# Tuning a nanobody against a histidine kinase, one substitution at a time

The target is a histidine kinase from Pseudonocardiaceae, and the sequence shown may be only one domain of it. The binder is a nanobody. Residues are numbered sequentially along each chain.

Target sequence: MTGFLRRTLRWINARPTRLRDPGAVFSQRREELEQVLHDGPALRASSLALELALISMSANDPSLRARIDTAQTGVQQMLDELRNLGERLYPPVLRSSGIESAVRTVAEKQRVLLTLDVLSGESDLITQSRACLLIADHLRSLRPGTAATVKVRGSRKFVRVSITHQVQDQPEPKRHWAVIRCG

Starting nanobody, the first reference: QVQLVESGGGLVQAGGSLRLSCAASESISSFYSVGWFRQAPGPEREFVATILIRISKAYYRNSVKGRFTISRDNAKNTVYLQMNNMKPEDTAVYYCAAARSWGTVPAESYDYWGQGTQVTVSS

Predicted starting complex, target first:
């Protein structure tokens, strides 16, 4: 392969890839579904876990206690699954602590080595939610141990997102970008 | 930072009543659950009661069920533990605890803790 072809392939492979903004309606639907999950099945499972724990504490029959403890383990596993699903739909930390905290939490759970730089103080919460979901979904696609740099820049009309990360077996990092229009 | 401050502890005769208060530095509605634990002389902190804030449903350790009532006043950001028909075995330091997500019976499921208030029941 000639040097011209090799250089051309490097340029094509190095080009930034655009990430698609899910839009305000779809992002709001994800938040609503997480709230339904949290207030419905997760709350009911929490009530069951409380009842089982209290029954176990008062049970005198060792074989009955063992069966209750097995059921309690099953309910706790279901709560963990519901929590994981809810966080993938919409990170609850975003609502309470903002985009920077939410992105760091996702990176920690995915074991991504994150460098994060956020300047987005003037953008609205719905636009920040769209940016957060876009970043979170991408970080979850990365292999554990990946080093990634995420930059977020907000203005009154736009939020710009940049994600750069190493890809195993490739010398060039991959670059991704998005521009999210407010409103 | 969330702060929880217990009050209302003290000395009471067996059969008597006390009301503990737990004042929170932010809205009670921001928590998933708020509960009470107690520690007698010894290593273990034991579950007493918890309330699931969204549905106002309370859960109690069996030894206090029927005698203790957990309640809340959202306007005052306060959770209460009404303790009636008290027994010497209720003597302990009582701690308020709050969970932002899914606190149940294990102490480890609670994120924020108060400093505790002493309750002593004399025979």

Every structure and every effect described here was computed from modelled interfaces; nothing was tested at the bench.

## CDR3 at position 102

The first candidate carried W102Q. Per the model, W102Q probably leaves recognition of the target intact, so the reference stayed as it was. In the reference, the binder's Trp102 lay against Ala42, Leu79 and Arg83 of the target. Gln102 kept only Leu79. Losing a large aromatic surface would normally be expected to cost something, and the contacts don't explain why it didn't here.

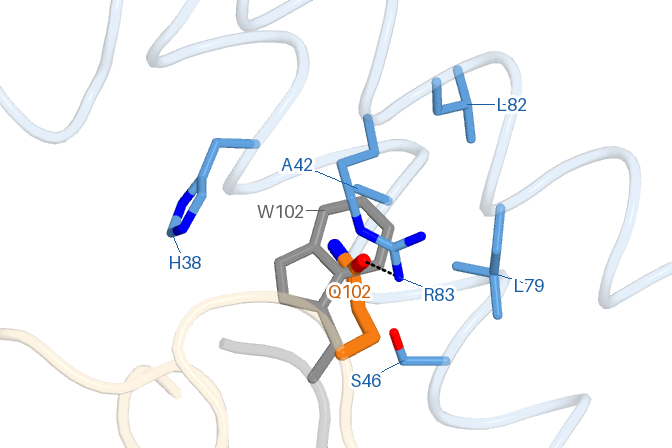
Close-up of W102Q, with the old side chain in gray, the new one in orange, and target residues His38, Ala42, Ser46, Leu79, Leu82 and Arg83 in blue. Throughout, dashed lines are the polar contacts of just the one model drawn; the description keeps to bonds found in a majority of the models.

## CDR1 at position 32

Next came Y32M. Flag on Y32M: possible affinity gain, a plain one, and this candidate became the new reference. Tyr32 had packed against the target's His38, Leu43 and Ser46, with a hydrogen bond to Ser46. Met32 gave up both contacts with Ser46, held on to His38 and Leu43, and picked up Ala42. A likely reason is that a flexible, nonpolar side chain suits the greasy surface of Ala42 and Leu43 better than a ring with a polar hydroxyl.

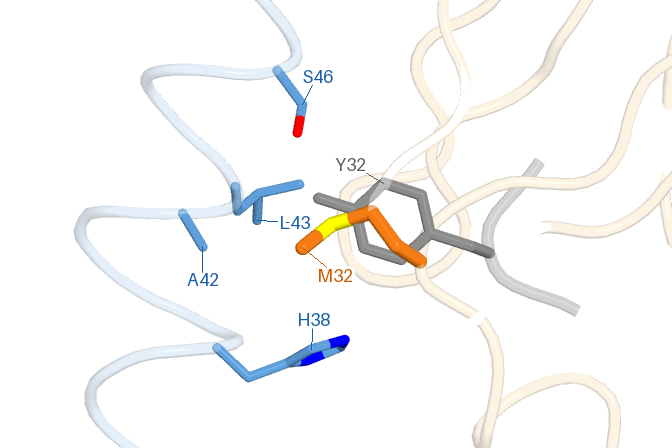
Close-up of Y32M, showing target residues His38, Ala42, Leu43 and Ser46.

## CDR3 at positions 109 and 101

The next candidate added S109Y. The modelled interaction made by the S109Y variant gained strength over the reference, again by a plain margin, so it was carried forward. Ser109 had no steady contact with the target. Tyr109 packed against Gln76 and hydrogen-bonded to it. Elsewhere on the binder, Met32 now also touched Ser46 and Trp102 reached Asp80, while Thr104 lost Leu50. The gain probably comes from tyrosine's size and polar hydroxyl, which let it engage a glutamine that serine left alone.

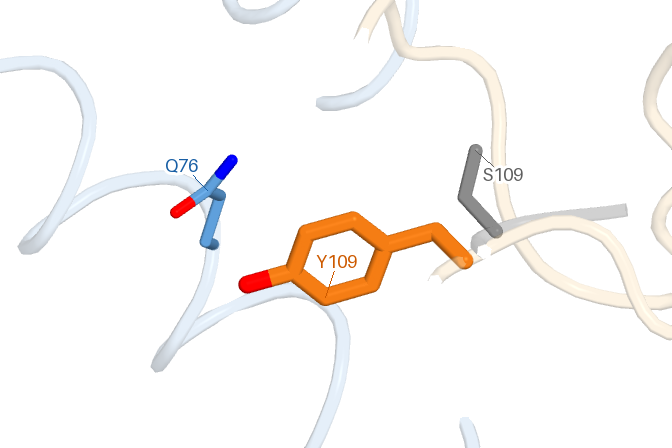
Close-up of S109Y, showing target residue Gln76.

S101Y followed. Per the model, S101Y probably enhances recognition of the target, another plain improvement, and it became the reference. Ser101 had only rested against the target's Arg83. Tyr101 kept that contact, packed on His38 and Ala42, and hydrogen-bonded to Glu34, while its backbone formed a hydrogen bond with Ser46. Tyrosine plausibly works here because its ring can cover mixed surface while its hydroxyl satisfies a charged, polar neighbor.

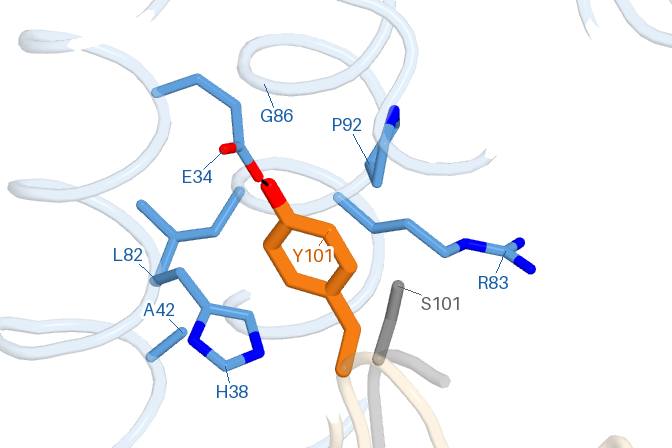
Close-up of S101Y, showing target residues Glu34, His38, Ala42, Leu82, Arg83, Gly86 and Pro92.

## CDR2 at positions 55 and 52

The next substitution was I55F. Flag on I55F: possible affinity loss, plain but not large, so the reference was kept. Ile55 packed on the target's Leu43, and so did Phe55; the binder's Leu52 even gained contact with Ser46. The contacts alone therefore don't account for the drop. The bulkier, flat ring may simply fit less comfortably than isoleucine.

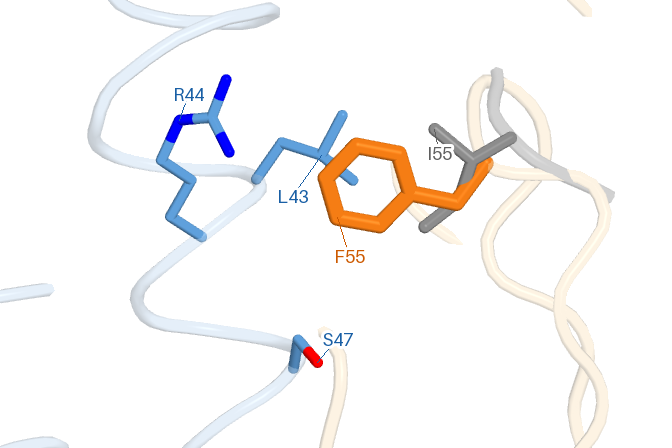
Close-up of I55F, showing target residues Leu43, Arg44 and Ser47.

L52N was tried next. The predicted interaction made by the L52N variant lost a great deal of strength against the reference, which stayed in place. Leu52 had nestled against Leu43, Ser47 and Leu50 of the target. Asn52 could not be placed with any confidence. A polar amide is a poor substitute for a hydrophobic side chain next to two leucines, which probably explains much of the loss.

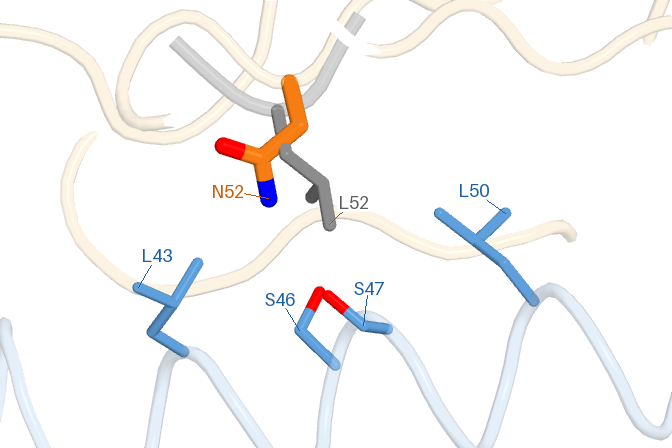
Close-up of L52N, showing target residues Leu43, Ser46, Ser47 and Leu50.

## Where CDR3 meets CDR1: positions 103 and 32

G103D came next. Per the model, G103D probably impairs recognition of the target, and severely, so it was not kept. The backbone of Gly103 had hydrogen-bonded to the target's Ser46. In the variant that bond was gone and Asp103 sat against Leu50. Ile55 also lost Leu43. There were gains elsewhere: Gln1 formed a backbone hydrogen bond with Ser96, Val105 packed on Met57, and Tyr109 hydrogen-bonded to Gln76. They evidently did not compensate, perhaps because a charged side chain is badly matched to a leucine.

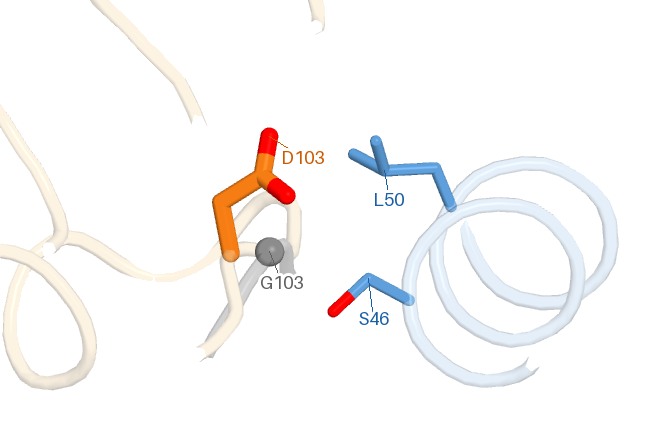
Close-up of G103D, showing target residues Ser46 and Leu50.

The following candidate revisited CDR1 with M32F. Flag on M32F: possible affinity loss, and a large one, leaving the reference unchanged. Phe32 still packed on the target's His38, Leu43 and Ser46 but lost Ala42. Its neighbors shifted too. Trp102 gained Ala42 and Arg83 but lost Gln76, Thr104 gained Leu50, Arg100 lost Pro92, and Tyr101 lost Ala42. Phenylalanine is as nonpolar as methionine, so greasiness alone is not enough; the stiffer ring probably fits this spot less well.

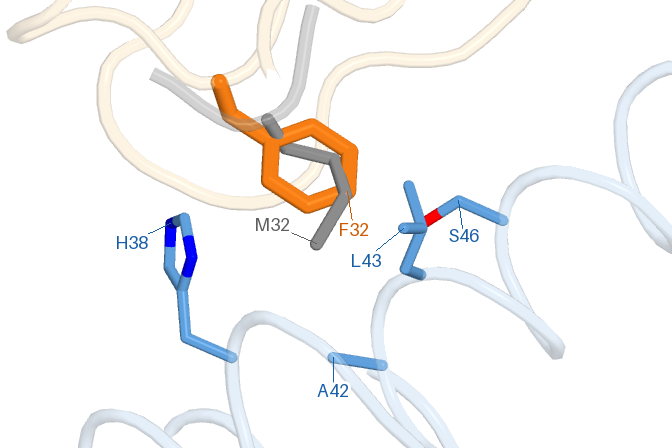
Close-up of M32F, showing target residues His38, Ala42, Leu43 and Ser46.

## CDR3 from 101 to 103

G103A was next. The modelled interaction made by the G103A variant kept the strength of the reference, which was retained. The backbone hydrogen bond to the target's Ser46 disappeared here as well, but Ala103 packed on Ser46 and Leu50, and Val105 gained Leu54. So losing that hydrogen bond cannot by itself explain the steep drop with G103D. A small, uncharged methyl group is probably easy to accommodate.

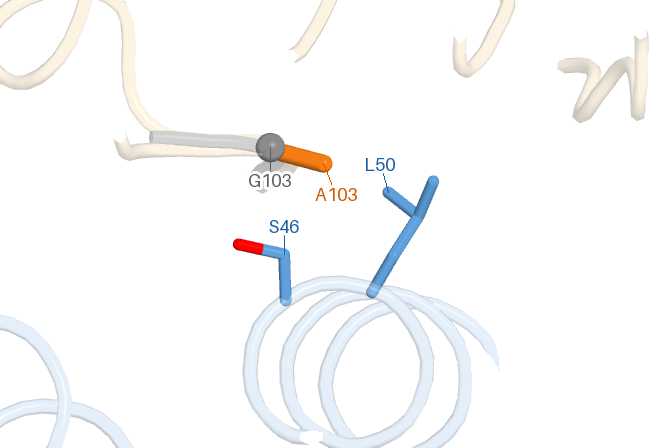
Close-up of G103A, showing target residues Ser46 and Leu50.

Then W102L. Per the model, W102L probably leaves recognition of the target intact, and the reference stayed. Trp102 had by now come to pack on Gln76, Leu79 and Asp80 of the target. Leu102 kept only Leu79, while the binder's Tyr101 gained contact with Glu34 and Gly86. Like glutamine before it, leucine held the Leu79 contact, which may be the part of this position that matters most.

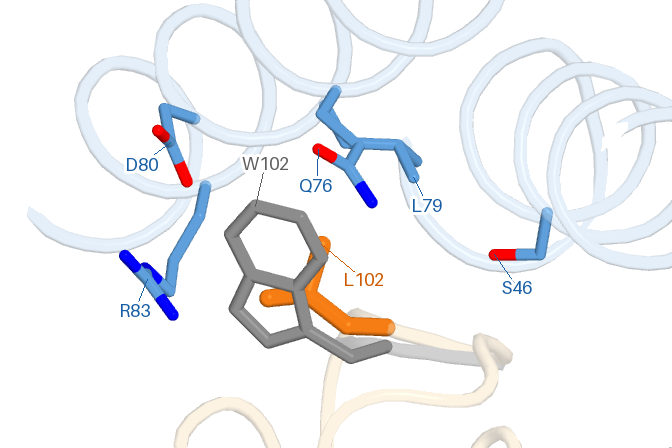
Close-up of W102L, showing target residues Ser46, Gln76, Leu79, Asp80 and Arg83.

Y101E followed. Flag on Y101E: possible affinity loss, a plain one, so the reference was kept. Tyr101's hydrogen bonds to Glu34 and Ser46 went, as did its packing on His38 and Ala42. Glu101 stayed against the target's Arg83 and formed a salt bridge with it, and Trp102 also gained Arg83, while Arg100 lost Pro92. The new salt bridge probably could not offset placing a negative charge near the target's Glu34 and Glu87.

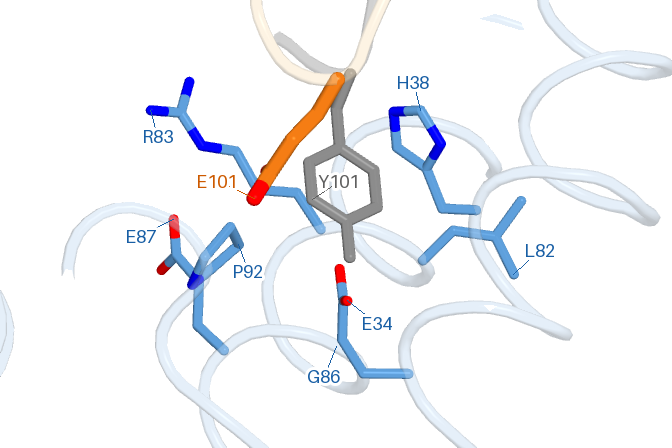
Close-up of Y101E, showing target residues Glu34, His38, Leu82, Arg83, Gly86, Glu87 and Pro92.

## CDR2 at position 57

The next candidate held K57R. The predicted interaction made by the K57R variant kept the strength of the reference, and nothing was carried forward. Lys57 had formed a salt bridge with the target's Glu51; Arg57 made only glancing contact with Ser47. The positive charge was preserved, which may be why the lost salt bridge had no visible cost.

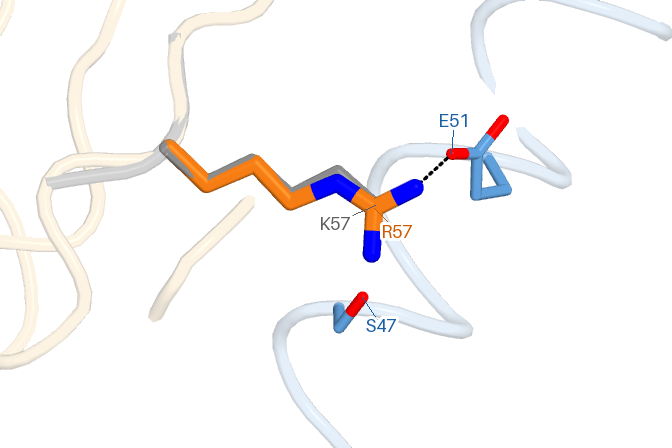
Close-up of K57R, showing target residues Ser47 and Glu51.

## CDR3 at positions 104, 101 and 103

T104S came next. Per the model, T104S probably leaves recognition of the target intact, so the reference stood. Thr104 had only brushed the target's Ala49, Leu50 and Gln76, and Ser104 only brushed Leu50 and Gln72. Tyr109 gained a hydrogen bond to Gln76, and Asp111 a salt bridge with Arg83. Swapping one small hydroxyl side chain for another at a loosely engaged position would be expected to change little.

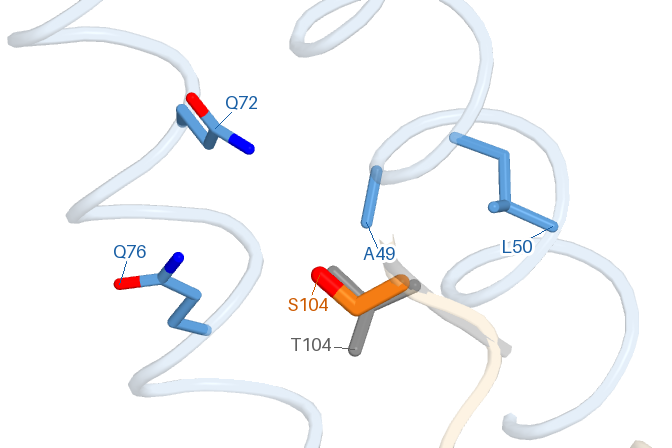
Close-up of T104S, showing target residues Ala49, Leu50, Gln72 and Gln76.

Y101V was tried after that. Flag on Y101V: possible affinity loss, plain in size, and the reference was kept. Val101 retained the packing on the target's Arg83 and the backbone hydrogen bond to Ser46, but lost the hydrogen bond to Glu34 and the contacts with His38 and Ala42. Asp111 gained a salt bridge with Arg83. Valine is probably too short, and has no hydroxyl, to replace what tyrosine offered.

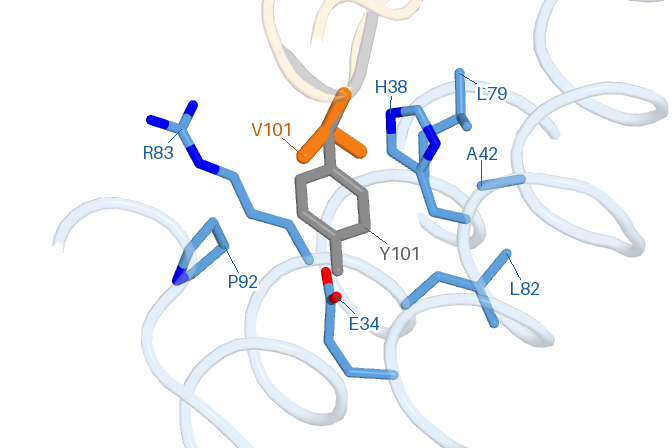
Close-up of Y101V, showing target residues Glu34, His38, Ala42, Leu79, Leu82, Arg83 and Pro92.

The last candidate carried G103I. The modelled interaction made by the G103I variant lost much of its strength against the reference, which therefore stood. Ile103 packed on the target's Leu50 without the backbone hydrogen bond to Ser46, and Trp102 gained Arg83. Isoleucine is hydrophobic, so charge cannot be the whole story at this position; bulk is probably unwelcome too.

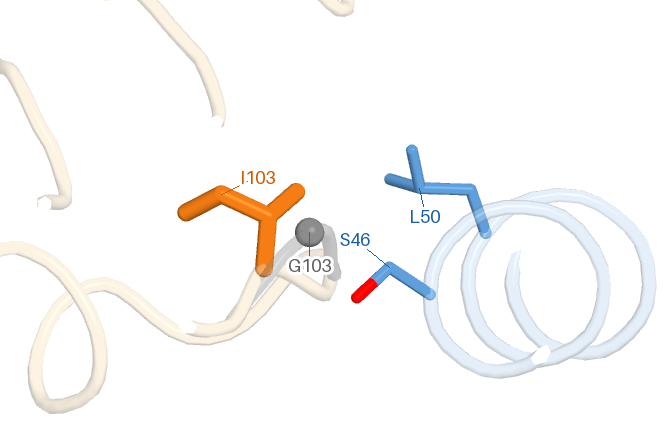
Close-up of G103I, showing target residues Ser46 and Leu50.

## The final design

The best design combined Y32M, S109Y and S101Y. It was predicted to be far better than the start, with moderate confidence in its modelled interface.

Final nanobody: QVQLVESGGGLVQAGGSLRLSCAASESISSFMSVGWFRQAPGPEREFVATILIRISKAYYRNSVKGRFTISRDNAKNTVYLQMNNMKPEDTAVYYCAAARYWGTVPAEYYDYWGQGTQVTVSS

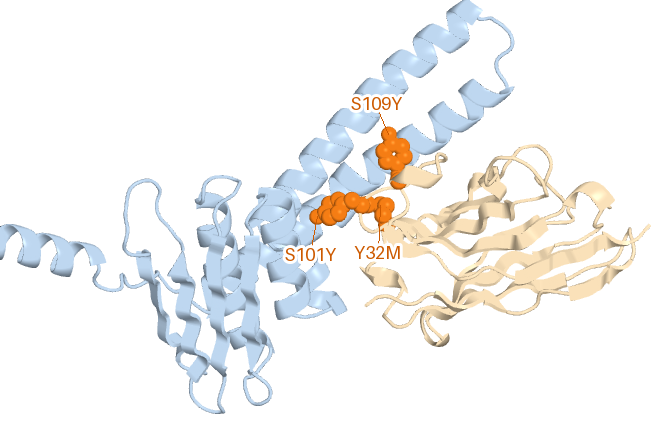
The whole final complex, with the target in pale blue, the binder in pale orange, and the side chains that differ from the start as orange spheres.

## What this target wants from a binder

The predictions favor a flexible, nonpolar side chain at position 32, against His38, Ala42, Leu43 and Ser46: methionine did better than either aromatic ring. At 101 they favor tyrosine, which bonds to Glu34 while covering His38, Ala42 and Arg83. Serine, valine and glutamate all fared worse, and an acidic residue there also faces Glu34 and Glu87.

CDR2 should stay hydrophobic where it meets Leu43 and Leu50, with leucine at 52 and isoleucine rather than phenylalanine at 55. Position 103 should stay small, since glycine and alanine were level while aspartate and isoleucine were heavily penalized. Tyrosine at 109 is favored over serine for reaching Gln76, though its hydrogen bond there came and went between models.

Positions 102, 104 and 57 look more forgiving of the changes tried. The Arg54 salt bridge with Asp39, and Tyr59's contacts with Ser47, Leu50, Glu51 and Leu54, also belong to the modelled interface, but neither residue was varied, so their importance remains open.